# Mutations in an antibody Fv modelled against a CoA-binding protein

Target, a CoA-binding protein from Bacteria candidate phyla (possibly one domain of it): MKIALFGASPRPDSLALKIQNHTISWNQTFLPINPKYEEIDGIKTYPDLTSLPEMPDLVVFMTNPQISLTLLDQVATKKVKKVWFQPGSFDDSVISKAETLGLKINTTHCILVAPQNLVEEFVNKD

Starting Fv, numbered sequentially along each chain: VH: EVQLVESGGGLVQPGRSLRLSCTTSGFKFRYNGISWFRQAPGKGLEWVGFIGFYYLDGTAEYAAFVKGRFTISRDDSRSIAYLQMTSLKPEDTAVYYCSRRSNNFYKPDYWGQGTLVTVSS VL: DILMTQTPLSLSVTPGQPASISCKSSQSRPEDYLHFFLYWYLQKPGQSPQLLIYEASKRASGVPERFSGSGSGTDFTLKIRRVEAEDVGVYYCMQAVYPKGTFGQGTKVEIK

Predicted starting complex, target first:
């Protein structure tokens, strides 16, 4: 499974770095996105979703809701259908836009505590 | 203003069924999850279960003590969540609360005032 | 699953004095991100629970600054810098890992 993260960060106290390490421990491909960084913990980081070398199966949001709202345009452009919102990354406007774009979304589970098979089922469900 | 109001409590005999309602207002019900909690008289708070708001596929999760006896559902058009209780036991006697599960770190931030369920002969 | 243990279970405080309540999770690994799912509630006599603290340390809207939360991993603390008469009630910690929630036993706070 290929997982992209909006809001990737190298900060040691950041949940973003914990998500990076967590998904790598699942032996999954991790594609960090943040225009501020070229590399995070030895992983090449990309400025946006459209510059990724591969199509992600899942896009995870760690950005504040205002930023998440604008970044959904990149999800639509790249035609990714599966979106995982981390706590604090969404509000009613974000959800409404995701619905309008026809996305399948998670808003109920944090990826750091969700079982791996639950995330895989979400990605693989029609 | 955010409001949740539980209703449907009352006296019921063991083995019978009862449906509780959580009527909500002041927020976009369709974009929020609902948790159910209970508190037996003189005891602490206990989580009963939760229902999410996935666009295509709602999810409900339950505490282990439920053992298939309770079902949580929602009616988004009416902004109401339900707790259907079956095979009720004296141990289920409690004040039942519903609470909004916030989009930010899933916090149960607003609670109703509760409805009392008494399971007794 | 997770057991949340509160100490003390009862606390009698002179108005204006500090109070401190401990909450410990039976989870054996002190994961730094678990504090995001740690809440404190106050249940005043005859009322429903009110959220005081979320993310272990953030005050909910309208909660006075005398309330503070701290901790990470398995050990969490609620402090009331100067207890007031309206602070009487039962305080609960709750940890919601996944959608599940587990409450501590509660700490009854009374005024001397």
């Amino acid at each position: 499974m290929k997982i992209a993260l909006f809001g990737a960060s190298p900060r040691p106290d950041s949940l973003a770095l914990k998500i990076q390490n967590h998904t790598i421990s699942w032996n999954q491909t991790f594609l960090p996105i943040n225009p501020k960084y070229e590399e995070i913990d030895g992983i090449k980081t990309y400025p946006d979703l459209t510059s990724l070398p591969e199509m992600p199966d899942l896009v995870v949001f760690m950005t504040n809701p205002q930023i998440s709202l604008t970044l959904l345009d990149q999800v639509a452009t790249k035609k990714v259908k599966k979106v995982w919102f981390q706590p604090g990354s969404f509000d009613d406007s974000v959800i409404s836009k995701a619905e309008t774009l026809g996305l399948k979304i998670n808003t109920t589970h944090c990826i750091l505590v969700a079982p791996q098979n639950l995330v895989e089922e979400f990605v693989n469900k029609d | 203003e955010v409001q949740l109001v539980e209703s449907g409590g009352g006296l019921v005999q063991p083995g019978r069924s009862l449906r509780l309602s959580c009527t909500t207002s002041g927020f976009k019900f369709r974009y929020n999850g609902i948790s159910w909690f209970r508190q037996a008289p003189g005891k602490g708070l206990e989580w009963v279960g939760f229902i999410g708001f996935y666009y295509l596929d709602g999810t409900a999760e339950y505490a282990a003590f439920v053992k298939g006896r309770f079902t949580i559902s929602r009616d988004d058009s009416r902004s109401i969540a339900y707790l259907q209780m079956t095979s009720l036991k004296p141990e289920d006697t409690a004040v039942y609360y519903c609470s909004r599960r916030s989009n930010n770190f899933y916090k149960p931030d607003y609670w109703g005032q509760g409805t009392l369920v008494t399971v007794s002969s | 699953d997770i057991l949340m243990t509160q100490t003390p279970l009862s606390l009698s405080v002179t108005p204006g004095q500090p109070a401190s309540i401990s909450c410990k999770s039976s989870q054996s690994r002190p994961e730094d991100y678990l504090h995001f799912f740690l809440y404190w509630y106050l249940q005043k006599p005859g009322q429903s629970p009110q959220l005081l603290i979320y993310e272990a340390s953030k005050r909910a809207s309208g909660v006075p600054e005398r309330f503070s939360g701290s901790g990470s991993g398995t050990d969490f603390t609620l402090k009331i810098r100067r207890v007031e008469a309206e602070d009487v009630g039962v305080y609960y910690c709750m940890q919601a890992v996944y959608p599940k929630g587990t409450f501590g036993q509660g700490t009854k706070v009374e005024i001397k």

All structures and outcomes were computed rather than measured, so every effect on binding is a prediction.

## The VH loops and VL CDR-L1

In trial 1, VH Arg30→Phe + VH Asn104→Ser made the modelled interaction much weaker than that of the starting design, which remained the incumbent. Arg30 had formed a salt bridge with target Glu99, while Asn104 had only grazed target Gly88. Phenylalanine cannot pair with a carboxylate, a plausible cost, but the variant could not be placed reliably and its contacts are uncertain.

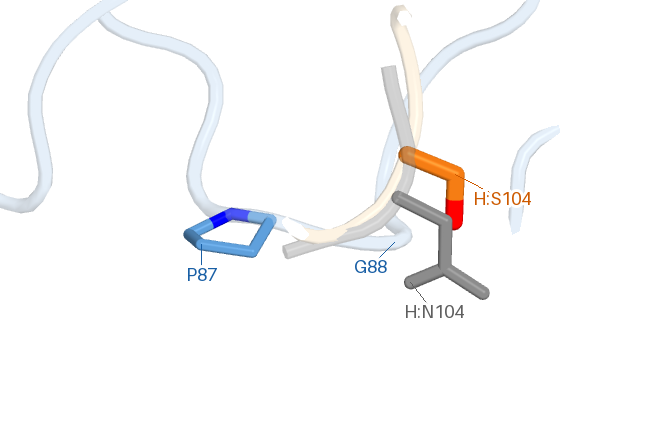
VH Asn104→Ser near target Pro87 and Gly88, with the old side chain gray, the new one orange and target residues blue. Throughout, dashed lines are the polar contacts of just the one model drawn; the description keeps to bonds found in a majority of the models.

Trial 2, VH Tyr55→Leu + VH Phe105→His, left the modelled interaction essentially unchanged and was not retained. Tyr55 had no consistent contact, and Leu55 brushed target Ile105. Phe105 had lain against target Leu15 and Pro87, whereas the more polar histidine only skimmed Gly88. Gains elsewhere, including a hydrogen bond from VH Asn103 to target Asp92, may have offset the lost packing.

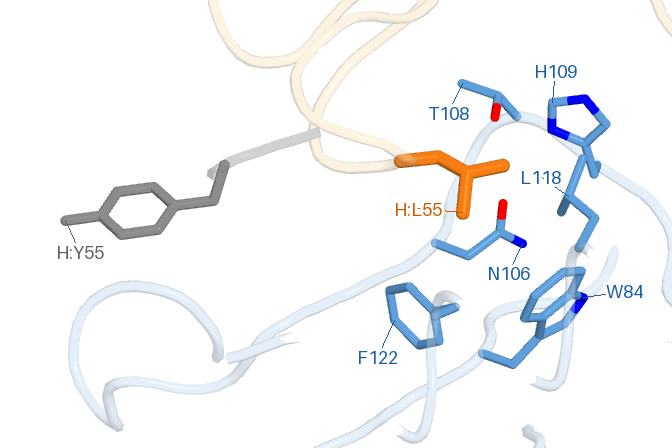
VH Tyr55→Leu, with the old binder laid onto the new pose, and target Trp84, Asn106, Thr108, His109, Leu118 and Phe122.

With VH Phe53→Ile + VL Pro30→Tyr, trial 3 strengthened the modelled interaction and became the incumbent. In CDR-H2, isoleucine kept the phenylalanine's contacts with target Ile95 and Thr107. In CDR-L1, Tyr30 reached target Val113, where proline had made no stable contact. Covering this hydrophobic side chain may have helped, although neighbouring contacts also shifted and neither mutation was tested alone.

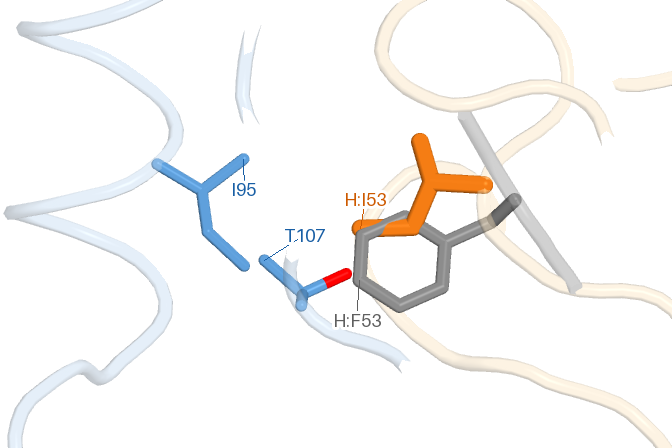
VH Phe53→Ile with target Ile95 and Thr107.

The modelled interaction weakened in trial 4, VH Arg30→Met + VL Phe36→Ala. Uncharged methionine replaced the salt bridge to target Glu99 with a marginal contact, and alanine scarcely reached target Leu15, against which the phenyl ring had rested. Either loss could account for the result.

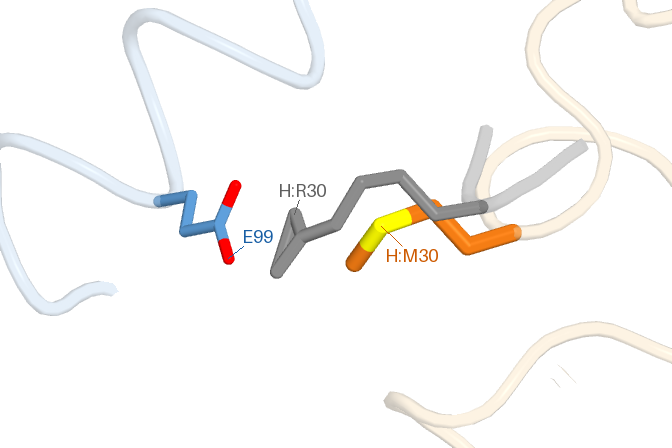
VH Arg30→Met with target Glu99.

VH Asn103→Arg + VL Tyr30→Leu, in trial 5, also gave a weaker modelled interaction. In the incumbent, Asn103 of CDR-H3 lay against target Phe90 and hydrogen-bonded to Asp92. Arginine kept Phe90, added Asp91 and formed a salt bridge with Asp92, while Leu30 still met target Val113. These apparently favorable contacts did not explain the decline.

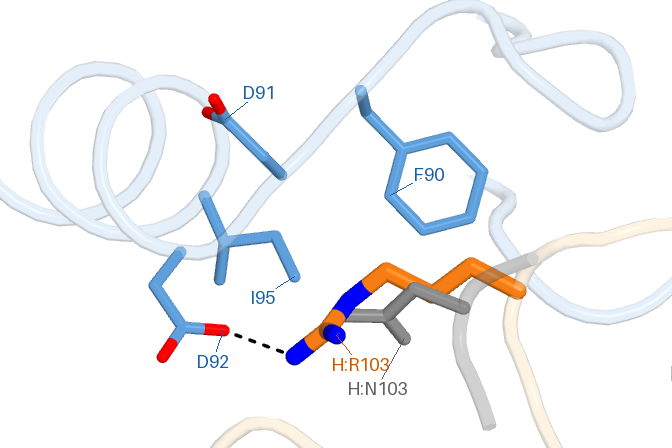
VH Asn103→Arg with target Phe90, Asp91, Asp92 and Ile95.

Trial 6 combined VH Asn103→Trp + VH Tyr106→Asn and weakened the modelled interaction. Tryptophan covered target Phe90 and Asp91 but lost the hydrogen bond to Asp92. Tyr106 had nestled against target Pro87, Thr108 and His109 and hydrogen-bonded to the backbone of His109 and Cys110. The shorter asparagine only grazed Thr108, so both positions gave up polar contacts.

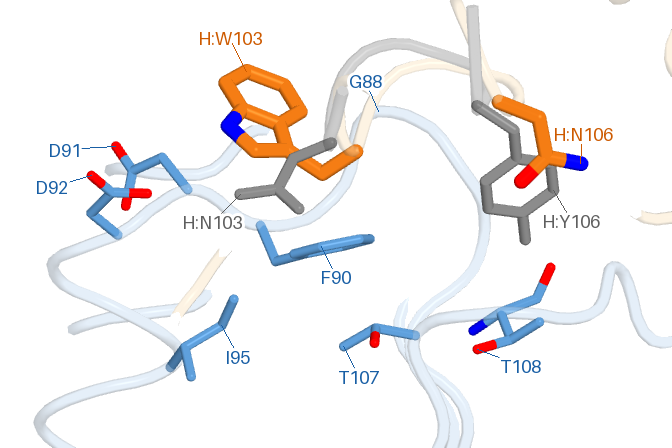
VH Asn103→Trp + VH Tyr106→Asn with target Gly88, Phe90, Asp91, Asp92, Ile95, Thr107 and Thr108.

A much weaker modelled interaction followed VH Arg30→Trp + VH Ile53→Val in trial 7. The pair removed the charge facing target Glu99 and shortened the side chain that met target Ile95 and Thr107. No dependable binding geometry emerged, leaving the new contacts and each mutation's share unknown.

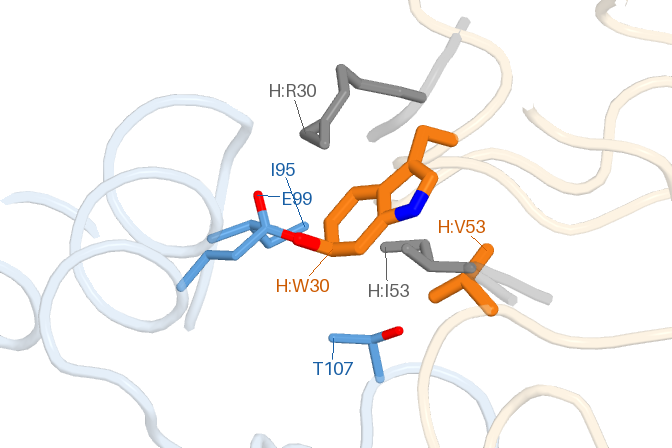
VH Arg30→Trp + VH Ile53→Val with target Ile95, Glu99 and Thr107.

## Individual positions across the VH face

In trial 8, VH Ile53→Leu made little difference to the modelled interaction, and isoleucine was kept. Leucine lost target Ile95 and only brushed Thr107. Meanwhile, VH Tyr106 gained contact with target Thr107 and lost its hydrogen bond to the Cys110 backbone. Position 53 thus appeared to allow some variation in hydrophobic shape.

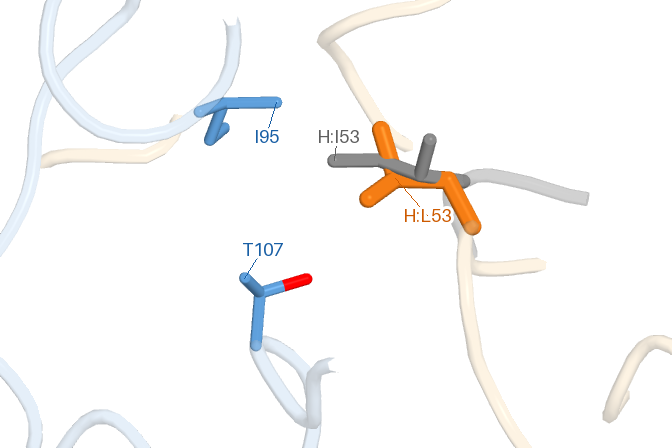
VH Ile53→Leu with target Ile95 and Thr107.

The modelled interaction held about level with VH Tyr106→Trp in trial 9, and the incumbent stood. The larger indole kept target Pro87, Thr108 and His109 and extended to Phe90, Thr107 and Cys110. It hydrogen-bonded to the backbone of Thr107 instead of His109 and Cys110. Either aromatic residue seemed able to fill this site while offering a polar group to the target backbone.

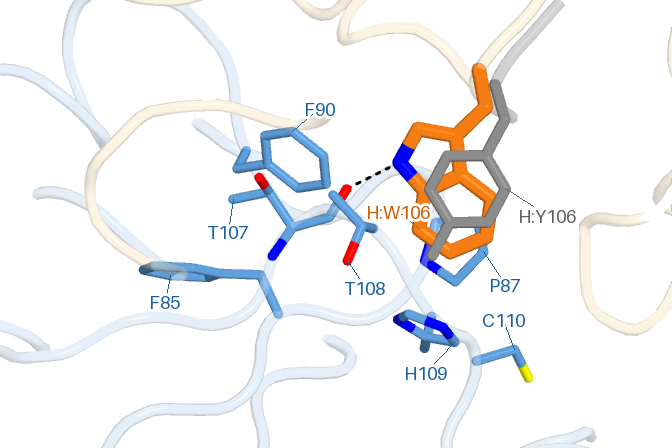
VH Tyr106→Trp with target Phe85, Pro87, Phe90, Thr107, Thr108, His109 and Cys110.

Trial 10, VH Lys28→Asn, had no appreciable effect on the modelled interaction and was not adopted. Both side chains made only glancing contact with target Asp92, suggesting that the lysine's charge contributed little at this edge of CDR-H1.

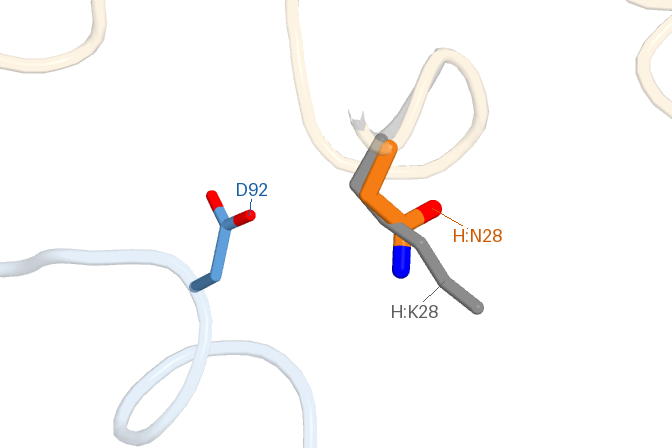
VH Lys28→Asn with target Asp92.

VH Arg30→Lys + VH Asn103→Leu weakened the modelled interaction sharply in trial 11. Lysine preserved the salt bridge to target Glu99. Leucine contacted target Phe90, Asp91, Asp92 and Ile95, but could not hydrogen-bond to Asp92. Placing a nonpolar group against carboxylates may have been costly, although lysine could also have been an imperfect substitute for arginine.

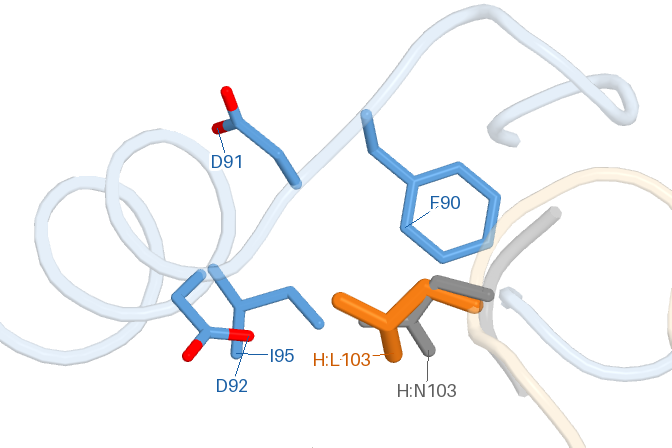
VH Asn103→Leu with target Phe90, Asp91, Asp92 and Ile95.

In trial 12, VH Leu56→Val left the modelled interaction much as it was, and leucine stayed. Both residues rested against target Ile105. Neighbouring VH Tyr55 gained hydrogen bonds to the backbone of target Ala98, Glu99 and Leu103, without any evident net benefit.

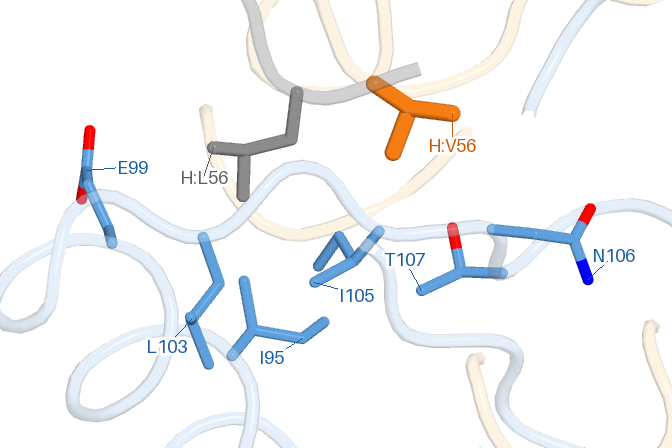
VH Leu56→Val with target Ile95, Glu99, Leu103, Ile105, Asn106 and Thr107.

Trial 13 paired VH Asn103→Ile + VH Tyr106→Trp, and the modelled interaction became far weaker. Trp106 again bonded to the target Thr107 backbone, while Ile103 traded the hydrogen bond to target Asp92 for packing against Asp91, Asp92 and Ile95, keeping Phe90. Because Trp106 alone had been neutral, the loss pointed to isoleucine, at least in this combination. Like leucine, it set a hydrocarbon beside acidic residues.

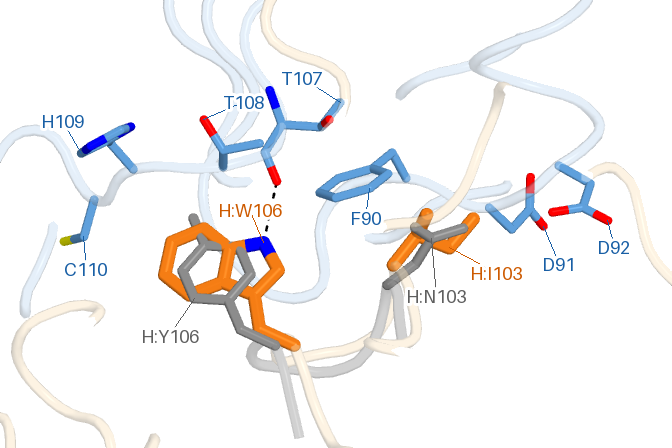
VH Asn103→Ile + VH Tyr106→Trp with target Phe90, Asp91, Asp92, Thr107, Thr108, His109 and Cys110.

With VH Arg30→Tyr + VH Tyr106→Asn, trial 14 greatly weakened the modelled interaction. Tyr30 hydrogen-bonded to target Glu99 but offered no countercharge, and Asn106 again made only slight contact with target Thr108. VH Arg101 also lost its hydrogen bond to the target Thr108 backbone, and VL Asp32 lost contact with target Lys18. The damage could not be assigned to one mutation.

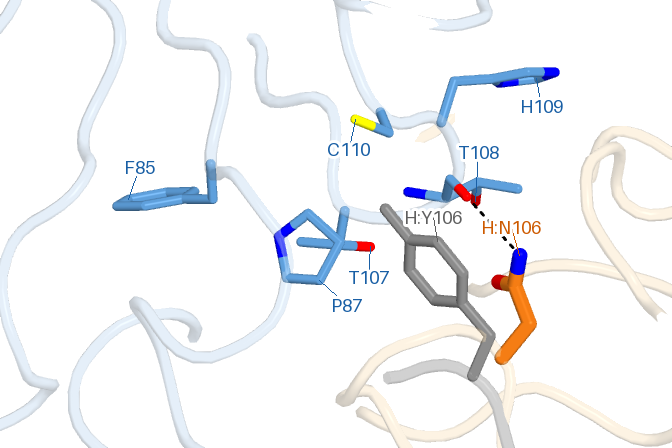
VH Tyr106→Asn with target Phe85, Pro87, Thr107, Thr108, His109 and Cys110.

## CDR-H2, CDR-L1 and CDR-H3

In trial 15, VH Tyr55→Leu + VH Leu56→Gln strengthened the modelled interaction, and the pair was carried forward. Tyr55 had just skimmed target Glu99; Leu55 settled against Glu99 and Ile105 and formed a backbone-to-backbone hydrogen bond with Ile105. Gln56 kept the leucine's contact with target Ile105 and added hydrogen bonds to Asn106, Thr108 and the Thr107 backbone. Its amide probably suited this polar stretch in a way that leucine and valine could not, though its effect was not separated from that of Leu55.

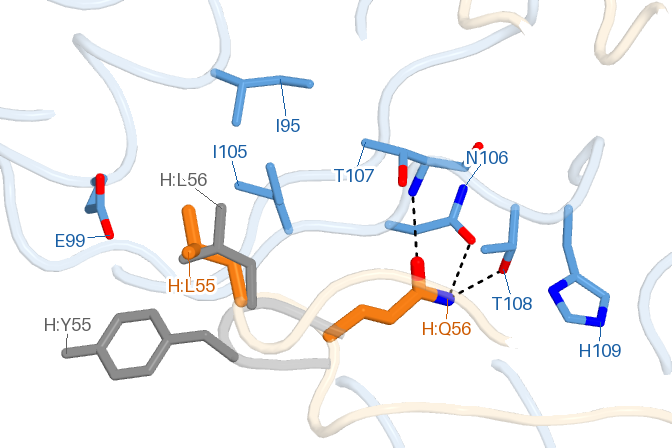
VH Tyr55→Leu + VH Leu56→Gln with target Ile95, Glu99, Ile105, Asn106, Thr107, Thr108 and His109.

VL Tyr33→Ile gave a stronger modelled interaction in trial 16 and joined the incumbent. Tyrosine had contacted target Leu15, Leu112 and Val113, whereas isoleucine met only Leu112, and VL Tyr98 gained contact with target Ala114. The smaller aliphatic residue may have let VL sit more comfortably on this hydrophobic patch, but the contacts alone did not establish why it helped.

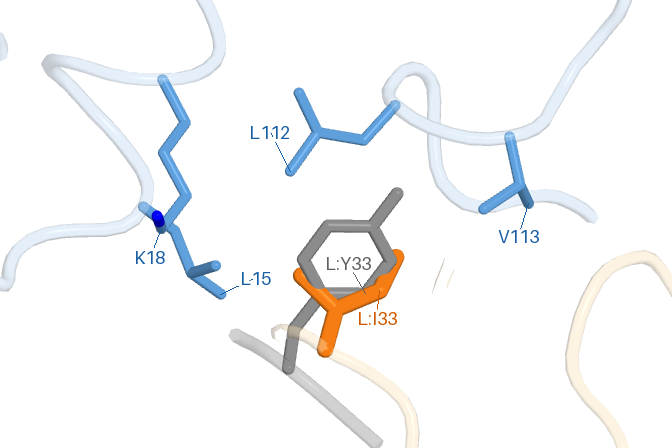
VL Tyr33→Ile with target Leu15, Lys18, Leu112 and Val113.

In trial 17, VH Asn103→Arg weakened the modelled interaction and was set aside. Arginine lay against target Phe90 and Asp91 but lost the hydrogen bond to Asp92, this time with no salt bridge in its place. VH Tyr31 also lost packing against target Glu99, as did VH Phe105 against target Gly88. Together with the other substitutions at position 103, this suggested that a compact polar residue fitted better than a long cation or a hydrophobe.

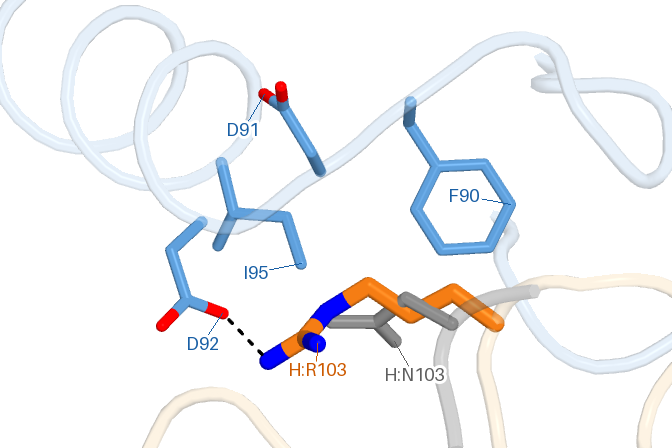
VH Asn103→Arg with target Phe90, Asp91, Asp92 and Ile95.

## The resulting interface

The best design came from trial 16 and carried VH Phe53→Ile + VH Tyr55→Leu + VH Leu56→Gln + VL Pro30→Tyr + VL Tyr33→Ile. Its modelled interaction was much stronger than the starting design's, and its interface was predicted with confidence.

Final Fv: VH: EVQLVESGGGLVQPGRSLRLSCTTSGFKFRYNGISWFRQAPGKGLEWVGFIGIYLQDGTAEYAAFVKGRFTISRDDSRSIAYLQMTSLKPEDTAVYYCSRRSNNFYKPDYWGQGTLVTVSS VL: DILMTQTPLSLSVTPGQPASISCKSSQSRYEDILHFFLYWYLQKPGQSPQLLIYEASKRASGVPERFSGSGSGTDFTLKIRRVEAEDVGVYYCMQAVYPKGTFGQGTKVEIK

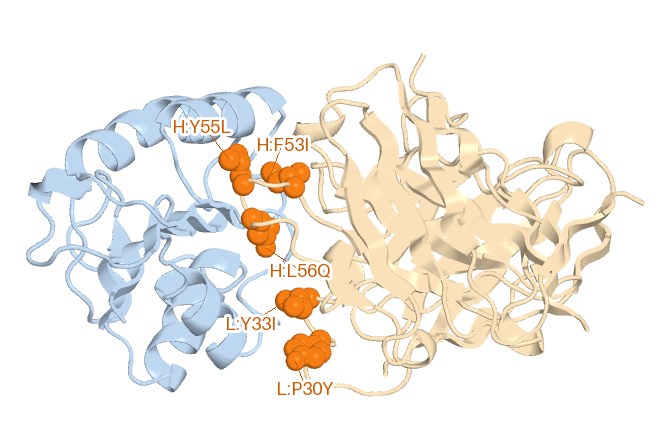
The whole final complex, with the target pale blue, the binder pale orange and side chains that differ from the start as orange spheres.

On the VH side, the predictions favored arginine at position 30, opposite target Glu99, although every replacement was accompanied by another mutation. They favored the small amide of Asn103 beside target Phe90 and Asp92, and a hydrogen-bonding aromatic at 106, tyrosine or tryptophan, against target Pro87 and Thr107 to Cys110. In CDR-H2, the preferred arrangement was hydrophobic residues at 53 and 55, over target Ile95 and Ile105, followed by glutamine at 56 bonding to target Asn106 to Thr108. Polar contacts left untested included VH Tyr31 with target Ser96 and Glu99, VH Asp57 with target Lys104 and Lys125, VH Arg101 with target Thr108, and VL Asp32 with target Lys18.

On the VL side, the favored design covered a largely nonpolar surface, with Tyr30 on target Val113, the compact Ile33 on Leu112, Phe36 on Leu15 and Tyr98 along His109 and Val113 to Pro115.

The predictions argued against arginine or hydrophobic residues at VH 103 and, less directly, against removing the charge at VH 30 or the aromatic rings at VH 106 and VL 36. Extra contacts alone did not reliably raise predicted affinity; the favored side chains matched the size and polarity of the target surface they faced.